# Side chains at the interface of a minibinder and a Bacillus protein

The target is the group-specific protein from Bacillus: MNSYKLWLDGNEEFKHTELAETPSKAKYQFYKYLQDGIWETDFKTFLKYVRCRKVRRADITCMFGDKKQFERMCELRKIKFAYQGMKIEVCGQVGIIVGSTSGLNLQVSYYSDPWTSYNCHPYYETAYYDKKGNVVADYRKEIVTV

The starting design is a 65-residue minibinder: LSAELLARLPKYSEEDIEGMSALAAARAIKFIKKEKGEDAELDDDDEELIAELVEEAFERYLLPN

Structure prediction before any mutation:
């Protein structure tokens, strides 16, 4: 899936953005968009005037750390049940696993401080929750209520 | 948050959804400000991009499936 900027020749100030797998699909989507009361010419004529440029899409991986590094850490730490986006509680604070460090630790962002990533040991006062809200692994041992 | 996305989060609490959304939005804003500068104002296109990135984060990383 790629991002495309599209415009008509001679109207470069009015660019439209489409998400598509190919430039041809993006052009067709732009044609359909213009047909909603704006353009009533045929597609063949439209193709003579349409211009299309592939642009950098915002990269969702900036939301999370390197996936391969994270998966390798999980393998070495024997926490293969863990994934980026998993709910975790660390020392009484609830958050989301966002990645890992090169030192085989988690990077966690807490609900109370979403702008910061914290370096957390995978076993120190941690509890891991599945997507159903069940505890999958619990290293807290001294915490009797959740 | 769209109603369609909320319908696909049957097991998360309201607090979890709010927390996860705040995390995704914060990271999306950091991405946009990295491109435009830390003091840049967010326009309507930026707000739409943030909403798209948050929805994509839920689909690809936070939701089951």
């Amino acid at each position: 899936m790629n991002s495309y900027k599209l415009w008509l020749d001679g109207n470069e100030e009015f660019k439209h953005t489409e998400l598509a797998e190919t430039p041809s699909k993006a052009k067709y989507q732009f044609y359909k968009y213009l047909q909603d009361g704006i353009w009533e010419t045929d597609f063949k004529t439209f193709l003579k005037y349409v211009r299309c440029r592939k642009v950098r899409r915002a990269d969702i991986t900036c939301m999370f750390g390197d996936k391969k590094q994270f998966e390798r850490m999980c393998e070495l730490r024997k926490i293969k049940f863990a994934y980026q986006g998993m709910k975790i509680e660390v020392c009484g604070q609830v958050g989301i696993i966002v990645g890992s460090t090169s030192g085989l630790n988690l990077q966690v962002s807490y609900y109370s401080d979403p702008w910061t990533s914290y370096n957390c040991h995978p076993y120190y006062e941690t509890a891991y929750y599945d997507k159903k809200g069940n505890v999958v692994a619990d290293y807290r041992k001294e915490i009797v209520t959740v | 948050l769209s109603a369609e996305l909320l319908a696909r989060l049957p097991k998360y609490s309201e607090e979890d959804i709010e927390g996860m959304s705040a995390l995704a939005a914060a990271r999306a804003i950091k991405f946009i400000k990295k491109e435009k500068g830390e003091d840049a104002e967010l326009d309507d296109d930026d707000e739409e991009l943030i909403a798209e990135l948050v929805e994509e984060a839920f689909e690809r990383y936070l939701l089951p499936n």

None of these binders has been made or tested; all structures and binding effects are predictions.

## The nonpolar faces of helices 2 and 3

Would L23->G + R27->L + A28->G + F31->Y make the binder better? Probably not; it is predicted to be worse. In the starting design, binder L23 rests against target I96, S109, Y111 and P114, while binder R27 hydrogen-bonds to target S117 and the M63 backbone. Binder A28 grazes target M63, and binder F31 covers target A58 and C62. The variant cannot be placed reliably on the target. Glycines may cost packing and helix stability, and leucine cannot supply arginine's hydrogen bonds, but no single edit can be blamed.

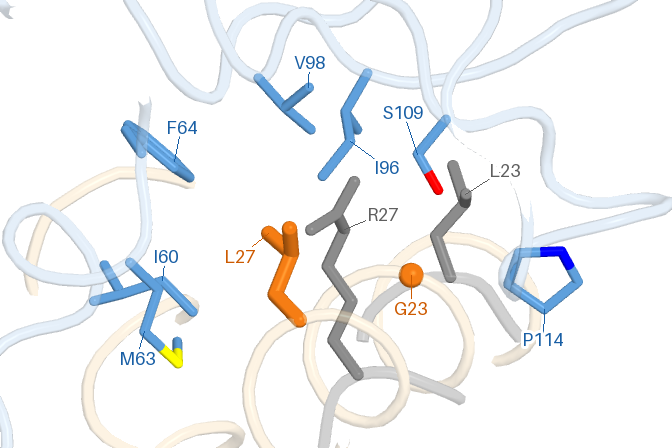
R27->L and L23->G near target M63, I96, V98 and P114, with old side chains in gray, new ones in orange and target residues in blue. Here and below, any dashes link polar atoms that lie close in one sampled model; the description keeps to bonds found in a majority of the models.

Is the E15->V + L53->A variant at least as good as the running best? Yes, it roughly matches it in the predictions. Binder position 15 only brushes target Y111 with either side chain. Binder L53 sits against target A58 and M63, which alanine hardly reaches, so leucine's bulk seems dispensable in this setting. The starting design remains the running best.

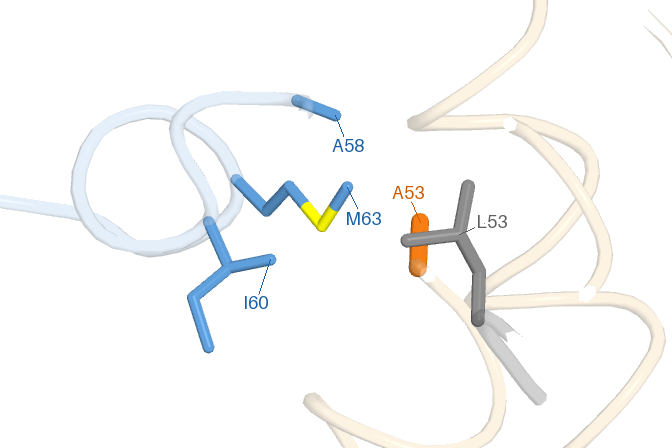
L53->A beside target A58, I60 and M63.

In what direction, if any, would A24->I move binding? Upward, according to the prediction. In helix 2, binder A24 just skims target M63, whereas isoleucine reaches the ring of target F64. Binder F31 also gains contact with target M63, although binder E35 loses its salt bridge to target R56. The larger nonpolar side chain probably fills space that alanine leaves empty. A24->I is carried forward.

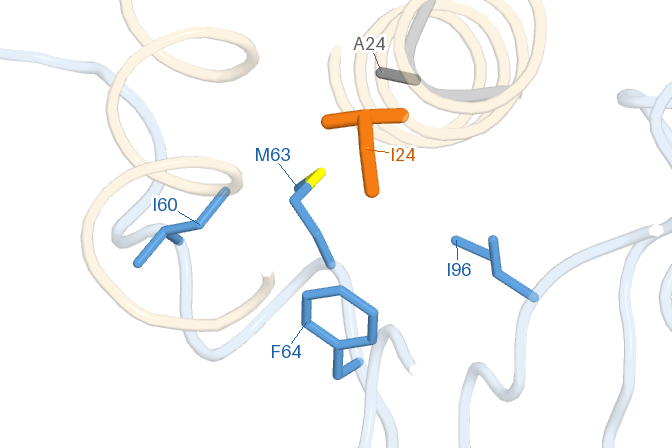
A24->I among target I60, M63, F64 and I96.

Does D43->S + D46->A + L53->D + Y61->R make the binder stick better? No, predicted binding is far worse. Binder D43, in a loop, has no lasting target contact, but the other positions do: binder D46 pairs with target R57, binder L53 leans on target I60, and binder Y61 lies against target I60 and F64. No dependable bound structure emerges for the variant. Putting charges against a nonpolar patch while removing a salt bridge is a plausible cause, though this step cannot separate the effects.

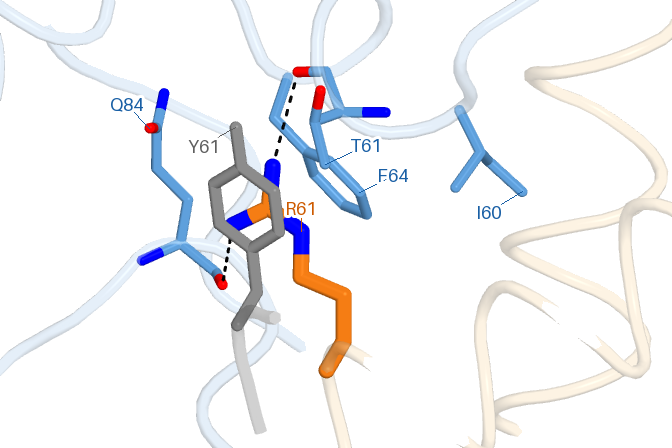
Y61->R near target I60, F64 and Q84.

If we swap in L62->I, does the binder hold on any differently? Not really; the modelled grip is about the same. At the end of helix 3, binder L62 rests on target G85, while isoleucine only grazes target G85 and K131. Binder D16 gains packing with target Y111 as binder F31 loses it with target M63. These small shifts may cancel, and L62 stays.

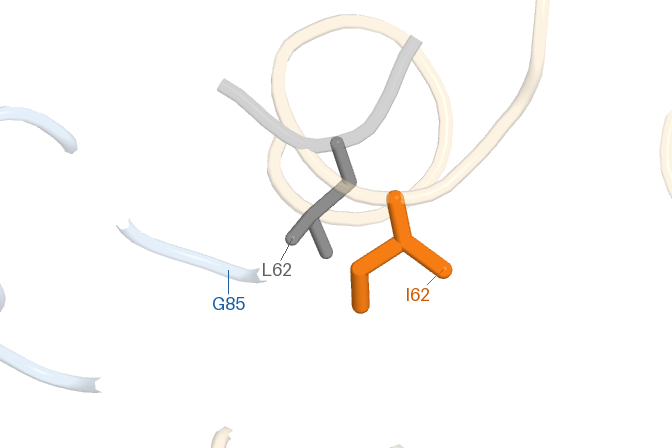
L62->I next to target G85.

## Along helix 2

Would K36->E improve the binder? Probably not; it looks worse in the prediction. Neither lysine nor glutamate at this helix 2 position keeps in touch with the target, so the contacts do not explain the drop. The running best keeps K36.

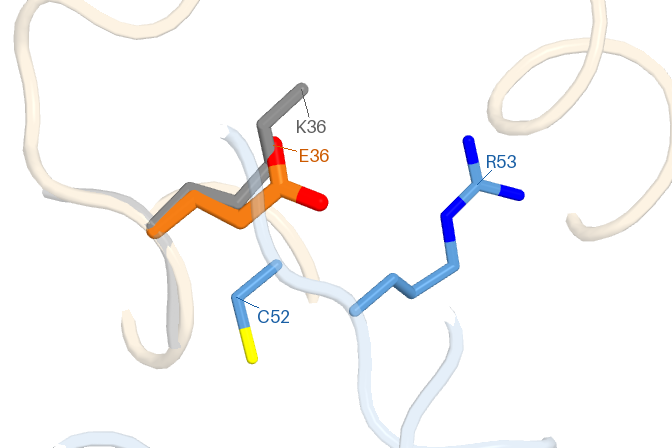
K36->E with target C52 and R53, the old binder overlaid on the new pose.

Does L23->I clear the bar set by the running best? Yes, and it is predicted to surpass it. Both side chains nestle against target I96, S109, Y110, Y111 and P114. The differences lie elsewhere: binder D16, A22 and E35 gain packing with target Y111, P114 and L19, respectively, while binder R27 loses its hydrogen bond to target S117. Isoleucine branches closer to the backbone, which may seat the helix more snugly on the same surface. L23->I joins A24->I in the running best.

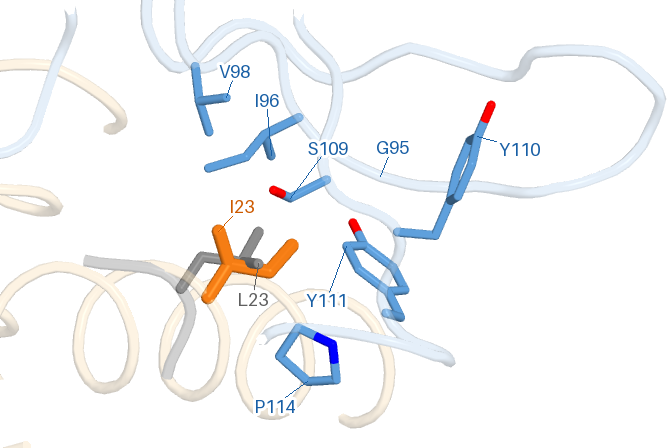
L23->I against target I96, S109, Y110, Y111 and P114.

Which way, if at all, would E35->L shift binding? The computed shift is downward. Binder E35 touches target L19 and forms a salt bridge with target R57, whereas leucine merely brushes target S3. Salt bridges from binder D46 to target R57 and from binder E56 to target R56 also disappear. An acidic side chain probably suits this arginine-bearing strand better than a nonpolar one, and E35 stays.

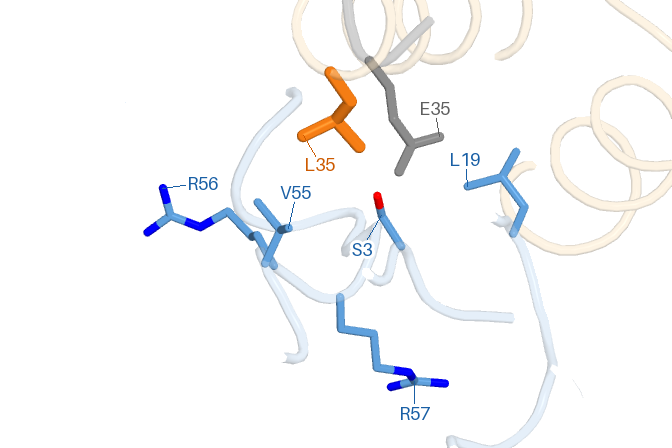
E35->L near target S3, L19, R56 and R57.

Does D16->L + R27->K + E35->D + A57->L help the binder stick? No, it makes predicted binding much worse. Binder L16 still touches target K87 but lacks aspartate's salt bridge to it and hydrogen bond to target Y111. Binder K27 bonds to target S117 in place of the M63 backbone, and the shorter binder D35 loses target L19 and R57. Binder L57 adds target F64 to alanine's contact with target I60. The lost polar links may outweigh the added packing, and none of these edits is kept.

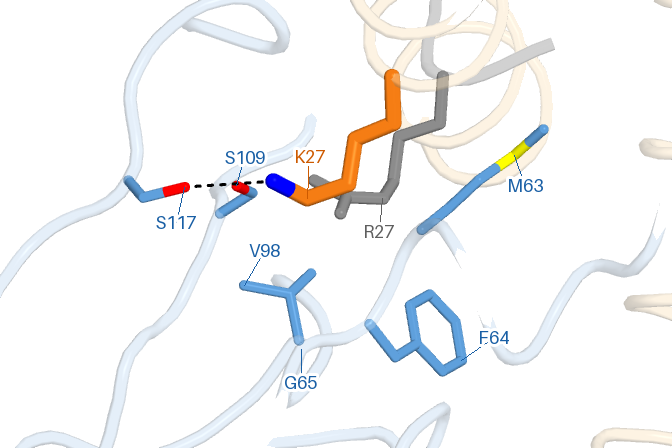
R27->K near target M63, V98 and S117.

## The loop before helix 2 and the surface around target F64

Would the K11->G variant hold the target any differently? Not really; it is expected to hold as before. Binder K11 lies in a loop and only skims target K132, and glycine makes similarly faint contact with target K131, K132 and G133. Binder E35 and E56 lose packing with target L19 and D59, respectively, at no evident cost. The lysine seems to contribute little, and the running best is unchanged.

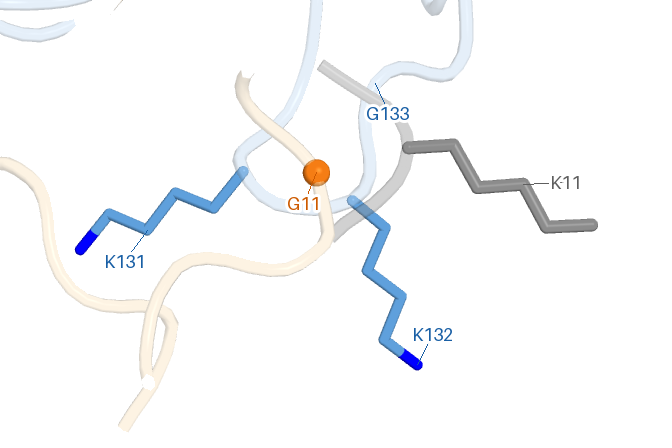
K11->G beside target K131, K132 and G133.

Would I24->L + Y61->W make a better binder? Probably, yes; predicted binding improves. Where binder I24 meets target F64, leucine spreads across target M63, F64 and I96. In helix 3, binder W61 keeps tyrosine's contact with target I60 and trades target F64 for Y83 and Q84. It also hydrogen-bonds to the backbone of target Q84, and its own backbone bonds to target K131. Either edit could help by covering more surface, and both are carried forward.

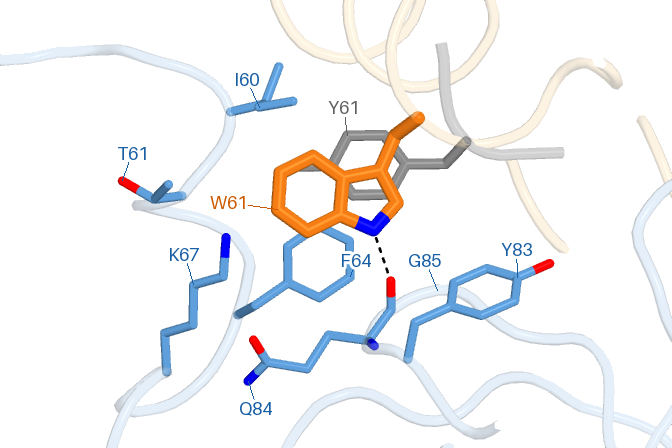
Y61->W among target I60, F64, Y83 and Q84.

Does K11->G measure up when made on this running best? Yes, the two are predicted to be about level. Here binder K11 does lie against target K132, while glycine again only grazes that target loop, and binder M20 loses contact with target K87. Even this closer lysine-to-lysine contact appears to be worth little, perhaps because both are positively charged. The edit is not adopted in this step.

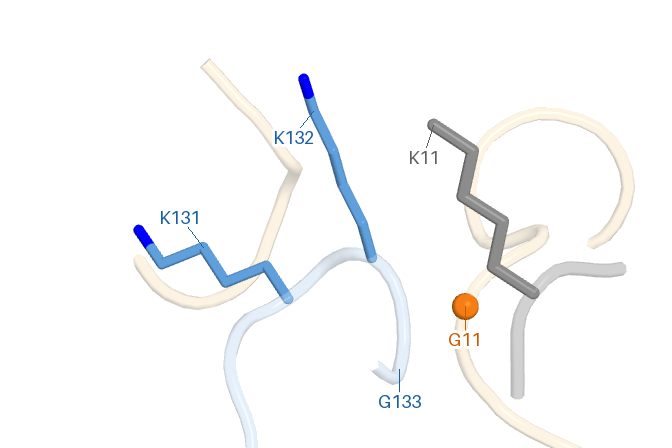
K11->G alongside target K131, K132 and G133.

In what direction, if any, does W61->Y move binding? Downward, in the prediction. Tyrosine returns to target I60 and F64, giving up tryptophan's packing with target Y83 and Q84 and the hydrogen bonds to target Q84 and K131. Because binder L24 stays in place, this step isolates position 61. With these neighbours tryptophan is preferred, probably for its reach toward target Q84, and the running best retains it.

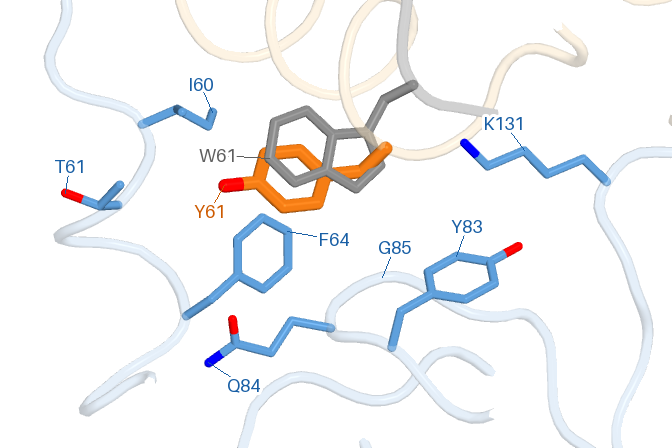
W61->Y near target I60, F64, Y83, Q84 and K131.

Does M20->Q + R27->K + D45->E + E52->A tighten the binder's grip? No, the modelled grip is far weaker. Binder Q20 keeps target I96 and Y111 and hydrogen-bonds to the latter, but loses methionine's contact with target K87. Binder K27 exchanges the target M63 backbone bond for one to target S117. Binder E45 and A52 pick up target K5 and L19 from positions that had no stable partner. Both variants containing R27->K fare badly, which suggests arginine matters, although that edit is never tried alone.

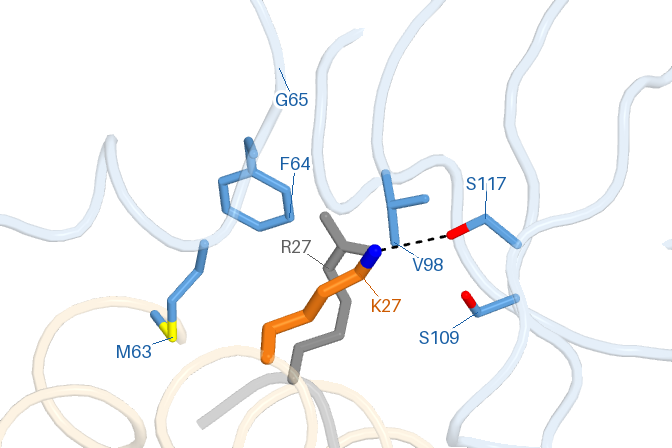
R27->K with target M63, V98, S109 and S117.

If we swap in Y12->R, does the hold on the target change? Not really; the prediction is much as before. Binder Y12 hardly reaches target K131, while arginine lies along it and hydrogen-bonds to its backbone. Meanwhile binder K11 loses packing with target K132, and binder W61 with target Q84. A new hydrogen bond between loops may be too little to outweigh those losses. Y12 stays.

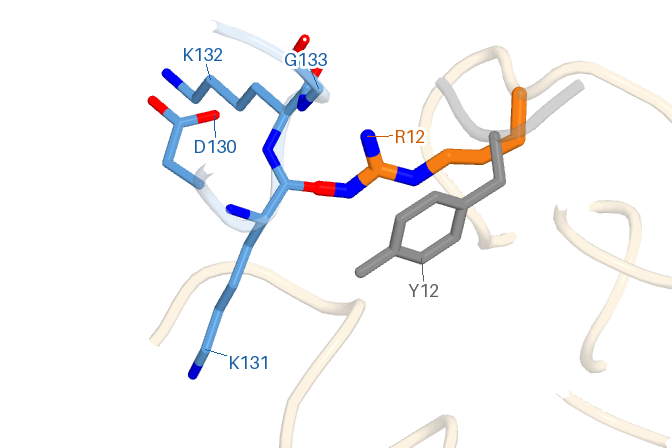
Y12->R beside target D130, K131, K132 and G133.

## Around target I96, G85 and I60

Would M20->W make the binder better? Probably not; its computed binding is worse. Tryptophan meets the same target residues as methionine: K87, I96 and Y111. Binder E15 gains packing with target Y111, but binder D16 loses it, and binder K11 and W61 no longer rest on target K132 and Q84. The rigid ring may nudge its neighbours out of position where flexible methionine adapts. M20 is kept.

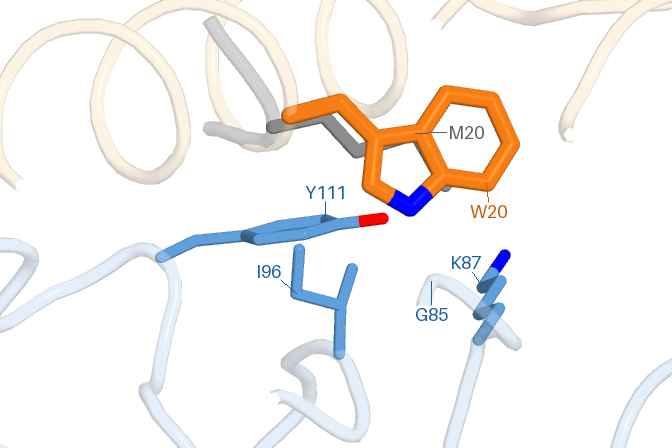
M20->W against target K87, I96 and Y111.

Is K11->G + E56->W + A57->F + W61->Y at least a match for the running best? Yes, and it is predicted to do better. Binder A57 barely reaches target I60 and M63, but phenylalanine settles against target I60, F64 and G85. Binder W56 meets target L19, where glutamate touched target I60. Binder Y61 loses target Y83 and K131 yet keeps target I60 and Q84, including the Q84 backbone hydrogen bond, and binder G11 only skims the loop around target K132.

On their own, K11->G is neutral and W61->Y is unfavorable, so the gain probably involves position 56, 57 or both. Perhaps binder F57 occupies target F64 and leaves the tyrosine pointing toward target Q84. All four edits are carried forward.

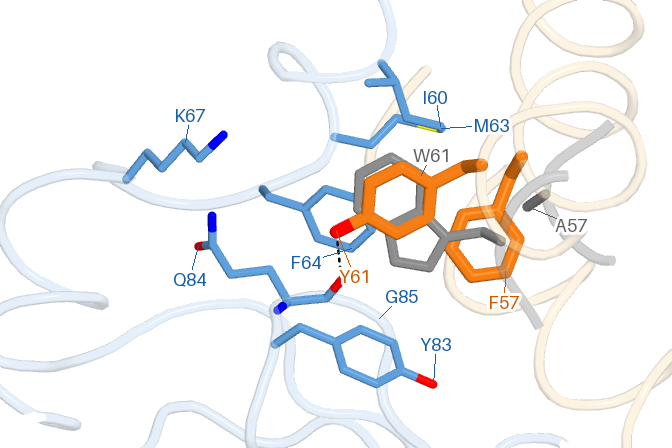
W61->Y and A57->F among target I60, F64, Q84 and G85.

Which way, if any, would L24->I + F31->K + F57->Y + Y61->F move binding? It is expected to go down. Binder I24 keeps target F64 but loses target M63 and I96. Binder K31 gives up target A58, touches target C62 and M63, and bonds to the C62 backbone. Binder Y57 adds a hydrogen bond to the backbone of target G85. Binder F61, lacking a hydroxyl, loses the bond to target Q84, though its backbone bonds to target K131. The new polar contacts may not repay the lost packing, but no edit is isolated, and none is kept.

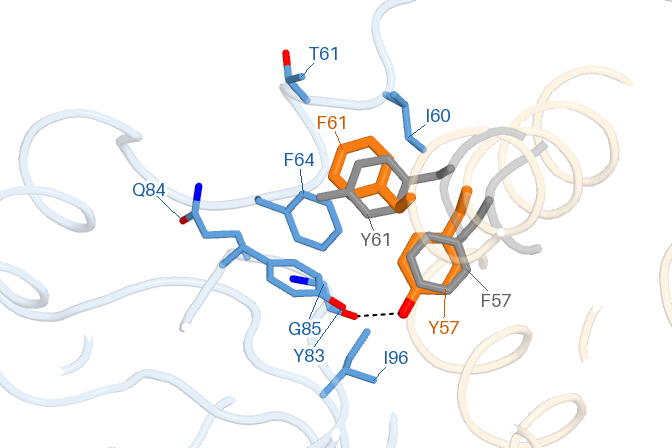
Y61->F and F57->Y near target I60, F64, Q84 and G85.

## The whole interface

The best design overall differs from the start by K11->G + L23->I + A24->L + E56->W + A57->F. It is predicted to bind far better than the start, with a confidently modelled interface.

Its sequence is: LSAELLARLPGYSEEDIEGMSAILAARAIKFIKKEKGEDAELDDDDEELIAELVEWFFERYLLPN

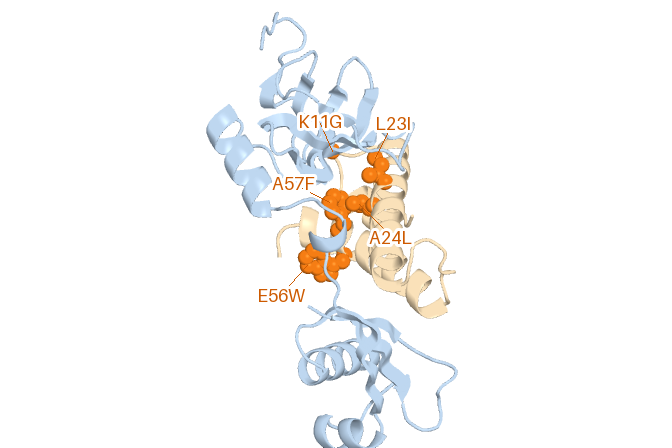
The whole final complex, with the target in pale blue, the binder in pale orange and side chains that differ from the start as orange spheres.

The predictions favor a closely fitted nonpolar face on helix 2. That means isoleucine at binder position 23 against target I96, Y111 and P114, leucine or isoleucine in preference to alanine at binder position 24 by target F64, and methionine over tryptophan at binder position 20. On helix 3 they favor aromatic rings, supported as a group: binder W56 on target L19, binder F57 on target I60 and F64, and a ring at binder position 61 that can hydrogen-bond to target Q84. Tryptophan does that alongside binder A57, and tyrosine does it alongside binder W56 and F57.

Around this core, the favored designs keep binder D16 for target K87 and Y111, binder R27 for the target M63 backbone, binder F31 for target A58 and C62, and acidic binder E35 and D46 near target R56 and R57. Binder positions 11, 12, 15 and 62 tolerate the substitutions tried. Single edits argue against M20->W, E35->L and K36->E. With less certainty, because the edits come in groups, the predictions also favor avoiding glycine within helix 2, lysine in place of binder R27, and charged side chains at binder positions 31, 53 and 61.